A tryptophan sits directly before the first cysteine of a Cys-X-X-Cys motif in this target, and its broad aromatic face is the most distinctive feature of the site studied here. The target was a Redoxin family protein from Actinomycetes, and the Cys-X-X-Cys motif is the classic redox-active element of thioredoxin-like folds. The binder was a 74-residue helical minibinder, altered by successive swaps, each made on the running best. Every structure and every outcome below came from a structure prediction model; no binding was measured in an assay.

Target sequence: MSLRAVSTLVAGAVLVLTGCSTGVADGDSEGSEGSTGDGSTGSVATPPETDLAFTAETLDGSPFDGETLAGRPAVLWFWAPWCPTCRAQAPGVSRLAEQYDGQVSVVGVGGLADEGDIRDFAVQVDGPTHLIDEDGEVWRHFGVTAQSTYLVLDADGGVVAEGYLDDHVLADKVEGLVG
Starting binder sequence: NKTAEEFIKKAEKYFKENDIEMPPEDMEIFKEIAKEYSKEDEFVDIIKNGSEEEIEKLIKQAYKQVKMYLELNQ

Modelled complex:
Amino acid sequence: MSLRAVSTLVAGAVLVLTGCSTGVADGDSEGSEGSTGDGSTGSVATPPETDLAFTAETLDGSPFDGETLAGRPAVLWFWAPWCPTCRAQAPGVSRLAEQYDGQVSVVGVGGLADEGDIRDFAVQVDGPTHLIDEDGEVWRHFGVTAQSTYLVLDADGGVVAEGYLDDHVLADKVEGLVG
Amino acid sequence: NKTAEEFIKKAEKYFKENDIEMPPEDMEIFKEIAKEYSKEDEFVDIIKNGSEEEIEKLIKQAYKQVKMYLELNQ
């Protein structure tokens, strides 16, 4: 998909990884050089933990404290209003939000557009807690640079999947975290 | 890719008309995003047949992606 190549283009930002196969390769190496962005590395052997210390505004205008996600599995869905893949993802995300209500936090993070366009999309997708991220603070916090991206977290904040996922793959990941 | 080139031309015009500075490095990232957008039929339809407003929103979206990438790769 187009977003995979954009993710690859930005993979140096999002993954900030120098290795292709992470757990054994140099993906976790802390260079003594000026490669300061390598602190966040993905590894198959050990899921990287993410920092949940962020704040945002929900669709309803209420403050959202990212630390409230701690203690449960979470799905963060990064989307943009002018994104066909995101529109195709929305029904599956809604179903997961309803199916796992109270067990998994499903959070949509709308970005890459003006607030009005983000809100217009969000009101059409029932289920997820919607965050309005016009300025990109939440996207940057998680190192996400492309729409239609998921970040799937276990209850301890460990990243168990990230990037584009087919609806079936996403559902299987979430089911595995609950069971 | 003709569709990506068409989108890039429309974006360059938009940036110039709105005094948006796009250094060569930024523009290279934009071009990669344009190539990715051109792989999907709905984006192609917007680029070729969309209203000026629709095309501008797509340009703005791609521009925000460029800025996000640059901020994270600084």
């Amino acid at each position: 998909m187009s977003l995979r190549a954009v993710s690859t283009l930005v993979a140096g930002a999002v993954l900030v990884l120098t290795g292709c196969s992470t757990g054994v390769a140099d993906g976790d190496s802390e260079g003594s050089e000026g490669s300061t962005g390598d602190g966040s590395t993905g590894s198959v052997a050990t899921p990287p933990e993410t920092d949940l210390a962020f704040t945002a505004e929900t669709l309803d205008g209420s403050p959202f404290d990212g630390e409230t996600l701690a203690g449960r599995p979470a799905v963060l869905w990064f989307w943009a209003p002018w994104c066909p893949t995101c529109r195709a993802q929305a029904p599956g995300v809604s179903r997961l939000a309803e199916q796992y209500d109270g067990q998994v936090s499903v959070v949509g993070v709308g970005g890459l557009a003006d607030e009005g366009d983000i809100r217009d999309f969000a009101v059409q997708v029932d289920g997820p807690t919607h965050l309005i991220d016009e300025d990109g603070e939440v996207w940057r916090h998680f190192g996400v640079t492309a729409q239609s991206t998921y970040l799937v977290l276990d209850a301890d904040g460990g990243v168990v999947a990230e990037g584009y996922l087919d609806d079936h793959v996403l559902a299987d990941k979430v089911e595995g975290l609950v069971g | 890719n003709k569709t990506a080139e068409e989108f890039i031309k429309k974006a360059e015009k938009y940036f110039k008309e709105n005094d948006i500075e796009m250094p060569p490095e930024d523009m290279e990232i934009f071009k990669e995003i344009a190539k990715e957008y051109s792989k999907e039929d709905e984006f192609v339809d917007i680029i070729k047949n969309g209203s000026e407003e629709e095309i501008e929103k797509l340009i703005k979206q791609a521009y925000k992606q460029v800025k996000m990438y640059l901020e994270l790769n600084q």

The tryptophan is target Trp82. Around it lay target Pro84 and Thr85, a loop at Leu112, Ala113 and Asp114, the acidic Asp117, and a patch formed by Trp139, Arg140 and Thr145. In the starting model, binder helix 4 supplied most of the interface. Its Lys57 and Gln61 lay against Trp82, Lys64 and Gln65 covered the Leu112 loop, and Met68, Glu71 and Leu72 reached the Arg140 patch. Binder Glu40, in a loop, hydrogen-bonded to Thr85, while Glu42 and Phe43, in helix 3, rested on Pro84.

The first variant placed isoleucine at Met68, in binder helix 4. The swap was predicted to be beneficial, and it entered the running best. Met68 had touched target Gly136, Trp139, Arg140 and Thr145; Ile68 kept all but Gly136. The pose also shifted, bringing binder Ile29 and Glu32 against target Val6 and Ile33 against Val10. A compact, branched hydrophobic side chain probably suited this mixed patch, although the new contacts elsewhere may have contributed.

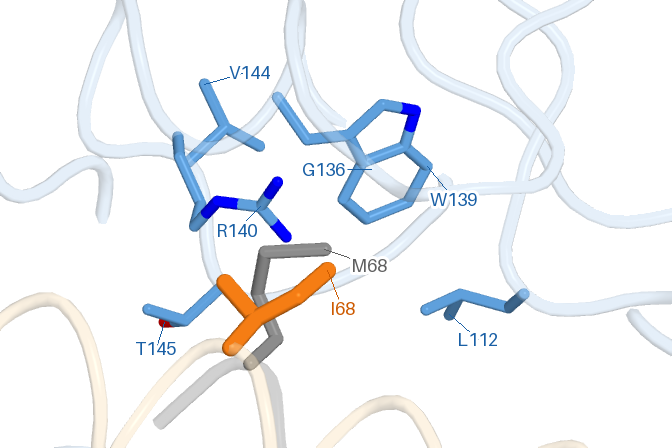
Met68 to Ile in the binder, with the old side chain in gray, the new one in orange and target residues Leu112, Gly136, Trp139, Arg140, Val144 and Thr145 in blue. Throughout, dashed lines are the polar contacts of just the one model drawn; the text goes by what most predictions agree on, which may be fewer bonds.

The next variant carried arginine in place of Glu71, one turn from the end of helix 4's contact surface. This was predicted to be deleterious, so Glu71 stayed. Glu71 had lain against target Arg140 and formed a salt bridge with it. Arg71 instead paired with target Asp114 and Asp135, and in the shifted pose binder Lys57 lost its contact with Trp82. The likely reason is charge: a positive side chain could not replace the attraction to Arg140, and the new acidic partners did not make up for it.

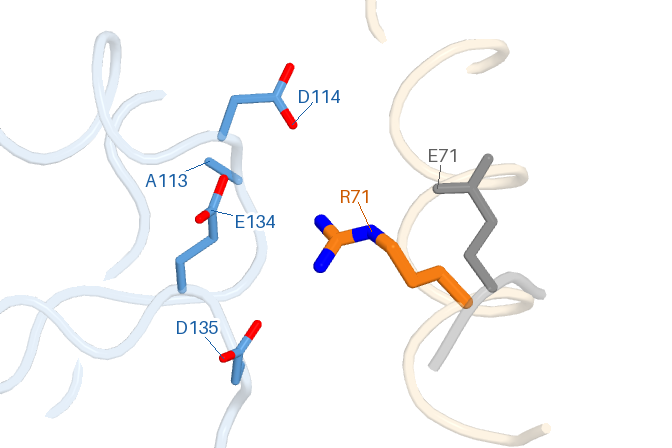
Glu71 to Arg in the binder, with target residues Ala113, Asp114, Glu134 and Asp135.

Three swaps were then made together: proline in place of Lys2 in helix 1, valine in place of Ile29 in helix 2, and leucine in place of Phe43 in helix 3. The combination was predicted to be beneficial and was carried forward. Position 2 had no lasting target contact before or after. Ile29 had touched target Val6 and Leu9, contacts that Val29 did not keep. Phe43 had rested on Cys83 and Pro84, whereas Leu43 kept only Pro84. Binder Gln61 gained Ala80, but contacts from helix 2 to Val6 and Val10 disappeared. The contacts did not explain the gain, and no single swap could be credited with it.

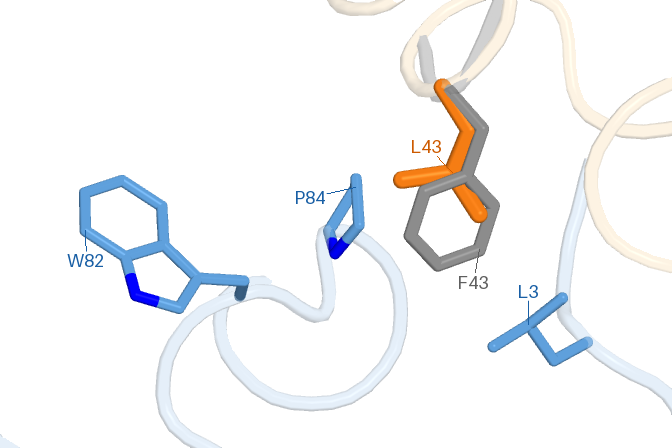
Phe43 to Leu in the binder, with target residues Leu3, Trp82 and Pro84.

In the following variant, tyrosine took the place of Glu40 in the loop before helix 3. On this background the swap was predicted to be deleterious, and Glu40 was retained. Glu40 had only grazed target Thr85, while Tyr40 settled on Pro84. Around it, Leu43 moved from Pro84 to Trp82, Tyr37 also reached Trp82, and Lys57 and Gln61 lost contacts with Trp82 and Ala80 respectively. One aromatic contact with proline was probably not enough to offset that rearrangement.

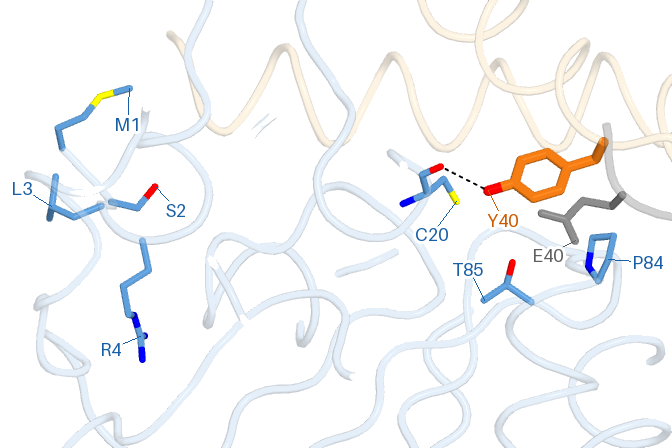
Glu40 to Tyr in the binder, with target residues Met1, Ser2, Leu3, Arg4, Cys20, Pro84 and Thr85.

Lysine in place of Leu43, in helix 3, came next. This swap was predicted to be strongly deleterious, and Leu43 remained. Leu43 had rested on target Pro84; with Lys43 the model no longer placed the binder reliably, so no replacement contacts could be read. A charged side chain was probably a poor substitute for a hydrophobic one against proline.

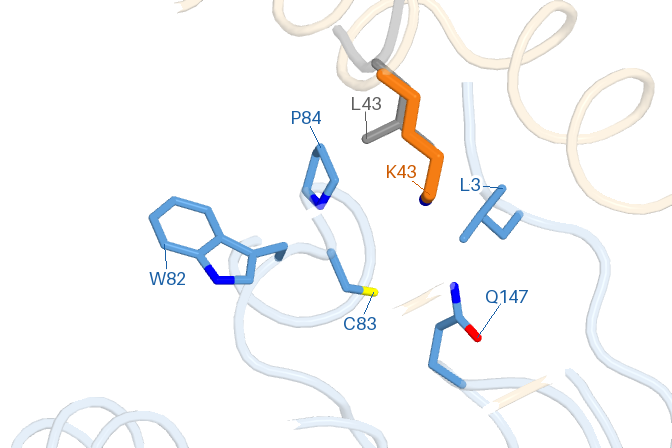
Leu43 to Lys in the binder, with target residues Leu3, Trp82, Cys83, Pro84 and Gln147.

A triple variant combined proline at Glu40, lysine at Leu43 and tyrosine at Lys64. Together they were predicted to be strongly deleterious, and none was kept. Before the swaps, Glu40 brushed Thr85, Leu43 rested on Pro84, and Lys64 lay against Leu112 and Ala113 while hydrogen-bonding to the backbone of Glu134. Afterwards the binder's placement was again unreliable. Lys43 alone had already given that result, so this variant revealed little about Pro40 or Tyr64.

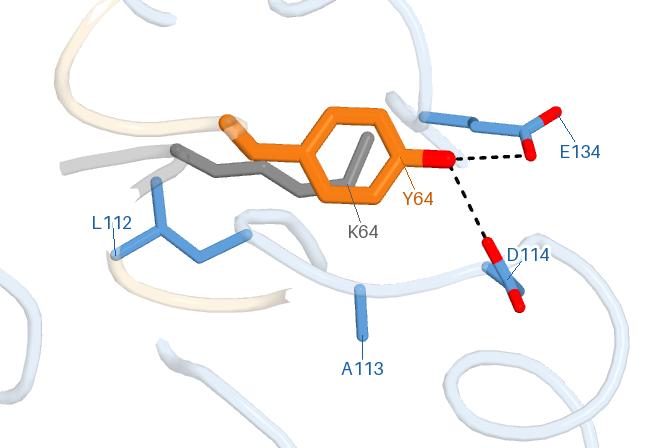
Lys64 to Tyr in the binder, with target residues Leu112, Ala113, Asp114 and Glu134.

Histidine then replaced Tyr69 in helix 4. The swap was predicted to be deleterious, and Tyr69 was restored. Tyr69 had made only slight contact with target Thr145, and His69 actually lay more firmly against it. Elsewhere, however, Lys57 left Trp82, Lys60 lost a salt bridge with Asp114, and Gln61 left Ala80, while Tyr37 and Leu43 moved onto Trp82. The local contact therefore did not explain the loss; the wider shift may have mattered more.

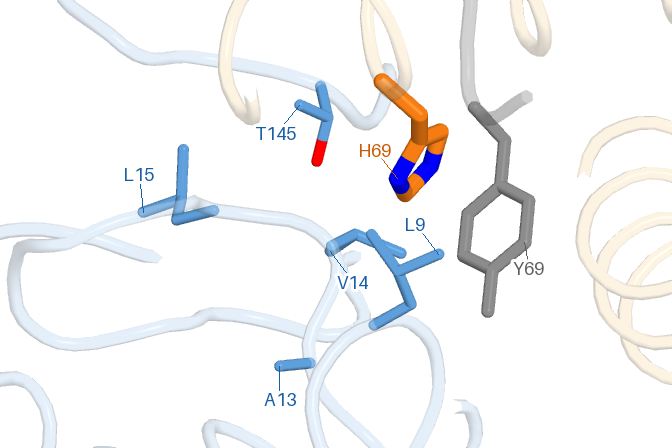
Tyr69 to His in the binder, with target residues Leu9, Ala13, Val14, Leu15 and Thr145.

Glutamine in place of Glu71 tested the Arg140 contact without a charge. The swap was predicted to be neutral, and the running best kept Glu71. The glutamate's salt bridge gave way to a hydrogen bond, and both side chains lay against Arg140. A polar group of similar size apparently served about as well here, unlike the positively charged arginine tried earlier.

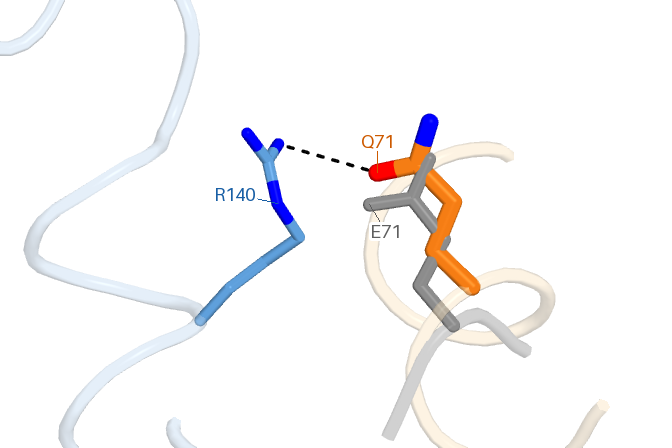
Glu71 to Gln in the binder, with target residue Arg140.

Isoleucine in place of Glu36 altered binder helix 2. It was predicted to be strongly deleterious, and Glu36 was kept. Neither side chain held a lasting target contact. In the shifted pose, Tyr37 and Leu43 gained Trp82 while Lys57 lost it, and Gln61 exchanged its hydrogen bond to the Trp82 backbone for one to the side chain. Removing a charge and exposing a hydrophobic group may have been harmful, but the contacts could not establish this.

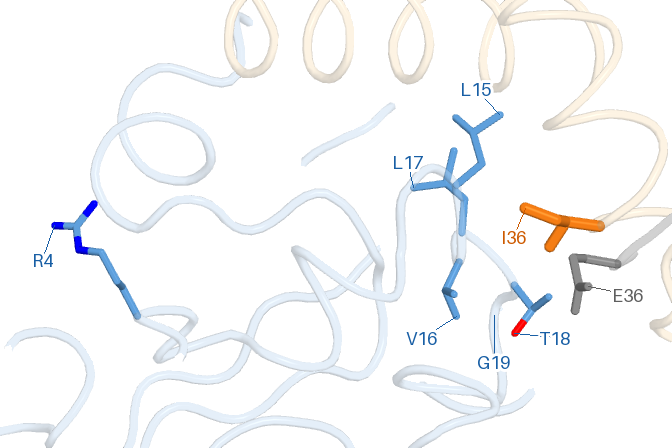
Glu36 to Ile in the binder, with target residues Arg4, Leu15, Val16, Leu17, Thr18 and Gly19.

Alanine in place of Leu72 shortened a side chain near the end of helix 4. This was predicted to be deleterious, and Leu72 stayed. Leu72 had covered target Arg140 and Gly143, whereas Ala72 merely skimmed Thr145. Lys57 also left Trp82, and Lys60 lost its salt bridge with Asp114. The small side chain probably gave up too much hydrophobic contact.

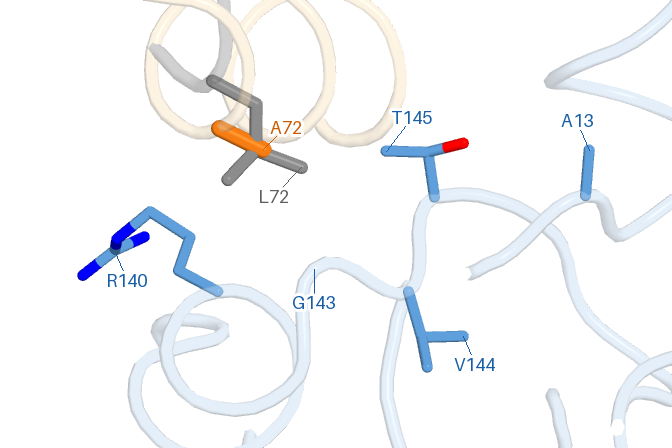
Leu72 to Ala in the binder, with target residues Ala13, Arg140, Gly143, Val144 and Thr145.

Leucine was next placed at Glu36. The swap was predicted to be strongly deleterious, and the running best was unchanged. As with isoleucine, no lasting target contact existed at this position before or after. Tyr37 and Leu43 gained Trp82, while Lys57 lost it and Lys60 lost Asp114. The result again fitted a cost for trading charge for a hydrophobic surface, though only as an inference.

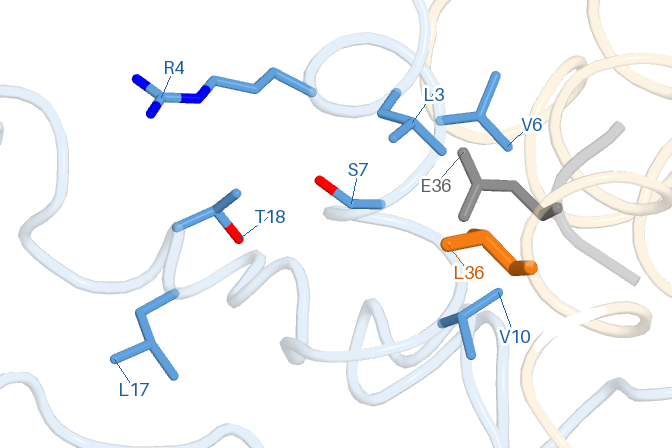
Glu36 to Leu in the binder, with target residues Leu3, Arg4, Val6, Ser7, Val10, Leu17 and Thr18.

Aspartate in place of Glu71 retained the negative charge on a shorter side chain. It was predicted to be beneficial and joined the running best. Asp71 still lay against target Arg140 and kept the salt bridge. The shorter acid may have fitted better, but the unchanged contacts did not show why.

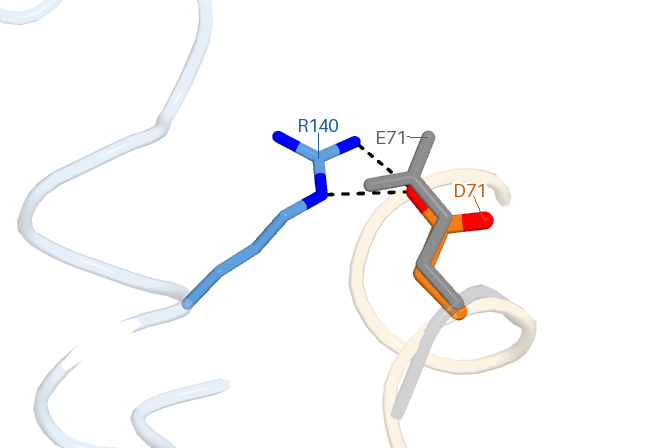
Glu71 to Asp in the binder, with target residue Arg140.

Glutamine in place of Glu36 removed the charge but kept a polar side chain. The swap was predicted to be deleterious, and Glu36 remained. In this running best, Glu36 touched target Val6 and Val10; Gln36 touched neither. Lys57 also lost Trp82 and Asp117, and Lys60 lost Asp114. Loss of the negative charge was common to all three replacements tried here and may have contributed.

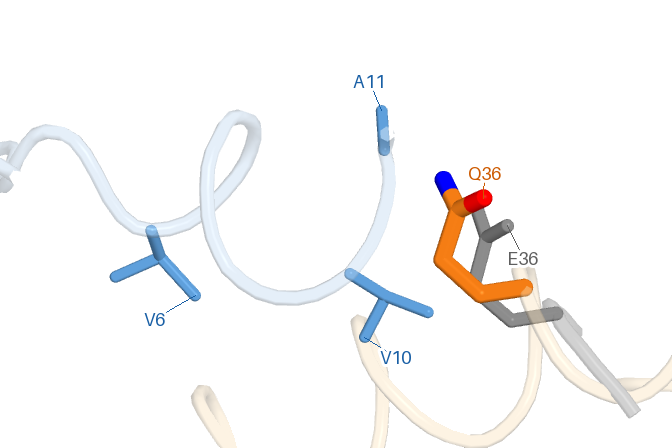
Glu36 to Gln in the binder, with target residues Val6, Val10 and Ala11.

Asparagine in place of Gln61 shortened a polar side chain in the middle of helix 4. This was predicted to be beneficial, and Asn61 was carried forward. Gln61 had lain against Trp82 and Leu112 and hydrogen-bonded to the Trp82 backbone. Asn61 lost that bond, kept both packing contacts and added Ala113. Tyr37, Leu43 and Leu58 now met Trp82, while Lys57 moved off it. The shorter side chain may have allowed a closer fit.

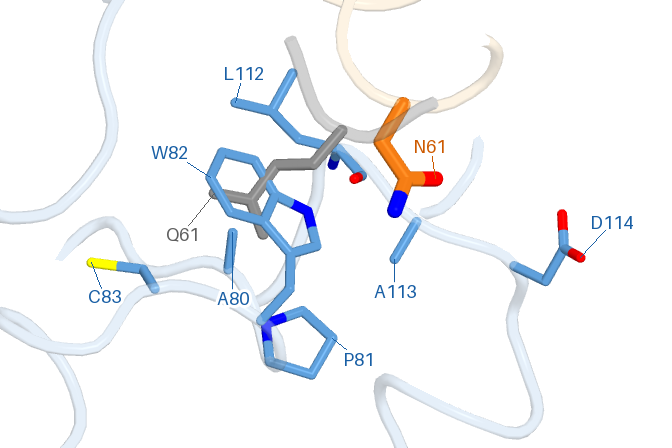
Gln61 to Asn in the binder, with target residues Ala80, Pro81, Trp82, Cys83, Leu112, Ala113 and Asp114.

Tyrosine in place of Glu40 was then tried on this new background. Here it was predicted to be neutral, and Glu40 was retained. Glu40 had touched Pro84 and hydrogen-bonded to Thr85; Tyr40 kept only Pro84. Glu42 also left Pro84, and Leu58 left Trp82. Aromatic contact with proline may have roughly balanced these losses, and the same swap's poorer earlier result showed that its effect depended on the background.

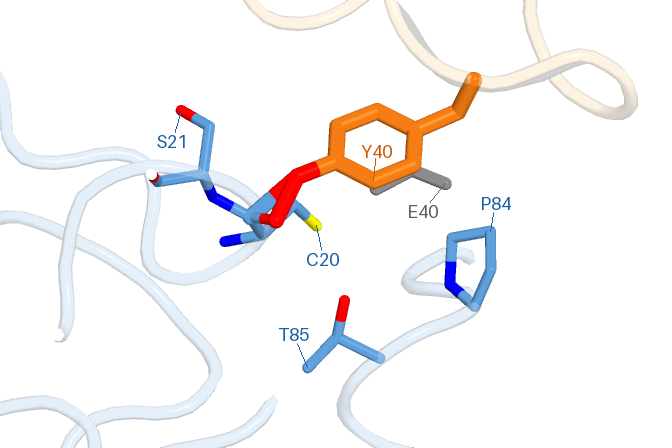
Glu40 to Tyr in the binder, with target residues Cys20, Ser21, Pro84 and Thr85.

Another triple variant put isoleucine at Leu43, threonine at Asn61 and leucine at Ile68. The set was predicted to be strongly deleterious, and all three were rejected. Leu43 had touched Trp82 and Pro84, but Ile43 kept only Pro84. Thr61 kept Trp82 and Leu112, lost Ala113 and hydrogen-bonded to the Leu112 backbone. Leu68 preserved the contacts of Ile68. Tyr37 left Trp82, and Glu40 lost its bond to Thr85. Weaker coverage of Trp82 may have contributed, but the three swaps could not be separated.

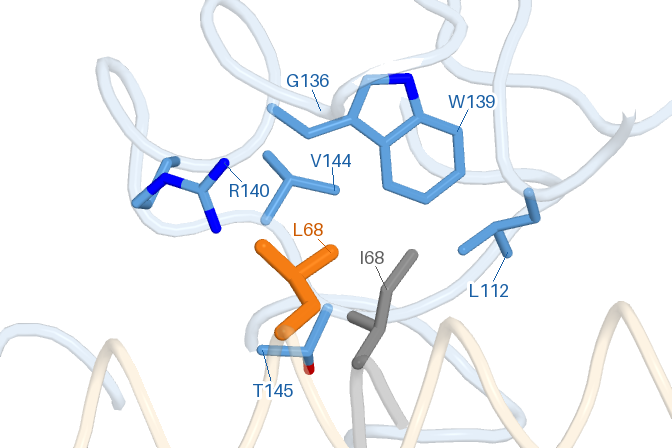
Ile68 to Leu in the binder, with target residues Leu112, Gly136, Trp139, Arg140, Val144 and Thr145.

The overall best was therefore the variant with Asn61, which also carried Pro2, Val29, Leu43, Ile68 and Asp71. It was predicted to be far better than the starting design, with a confidently modelled interface.

Final binder sequence: NPTAEEFIKKAEKYFKENDIEMPPEDMEVFKEIAKEYSKEDELVDIIKNGSEEEIEKLIKNAYKQVKIYLDLNQ

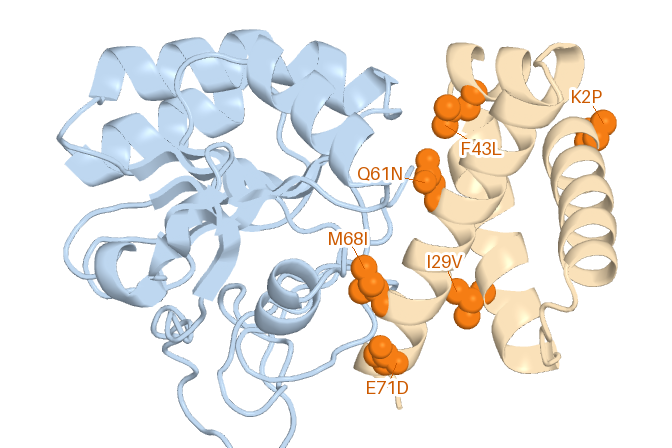
The whole final complex, with the target in pale blue, the binder in pale orange and the side chains that differ from the start as orange spheres.

For this target, the predictions favored a hydrophobic group near Trp82 and Pro84. Leu43 filled that role in the final model, helped at Trp82 by Tyr37 and Leu58, and lysine at 43 was to be avoided. Contact with Trp82 alone was no guarantee, since several poorer variants also had it. Position 61 favored a short polar asparagine over glutamine; threonine there remained unresolved. Position 68 favored isoleucine over methionine, with leucine untested on its own. Leu72 was better left large than cut to alanine.

Charge mattered at the edge. Opposite Arg140, position 71 favored aspartate, tolerated glutamate or glutamine, and disfavored arginine. Lys57 faced Asp117 in a salt bridge, and Gln65 hydrogen-bonded to the Thr145 backbone, though neither was varied. Glu40 was a sound choice beside Thr85, with tyrosine no better. Glu36 was best kept, even though its contacts did not fully explain why, and Tyr69 was preferred to histidine. The benefit of Pro2, Val29 and Leu43 belonged to the group, not to any one of them.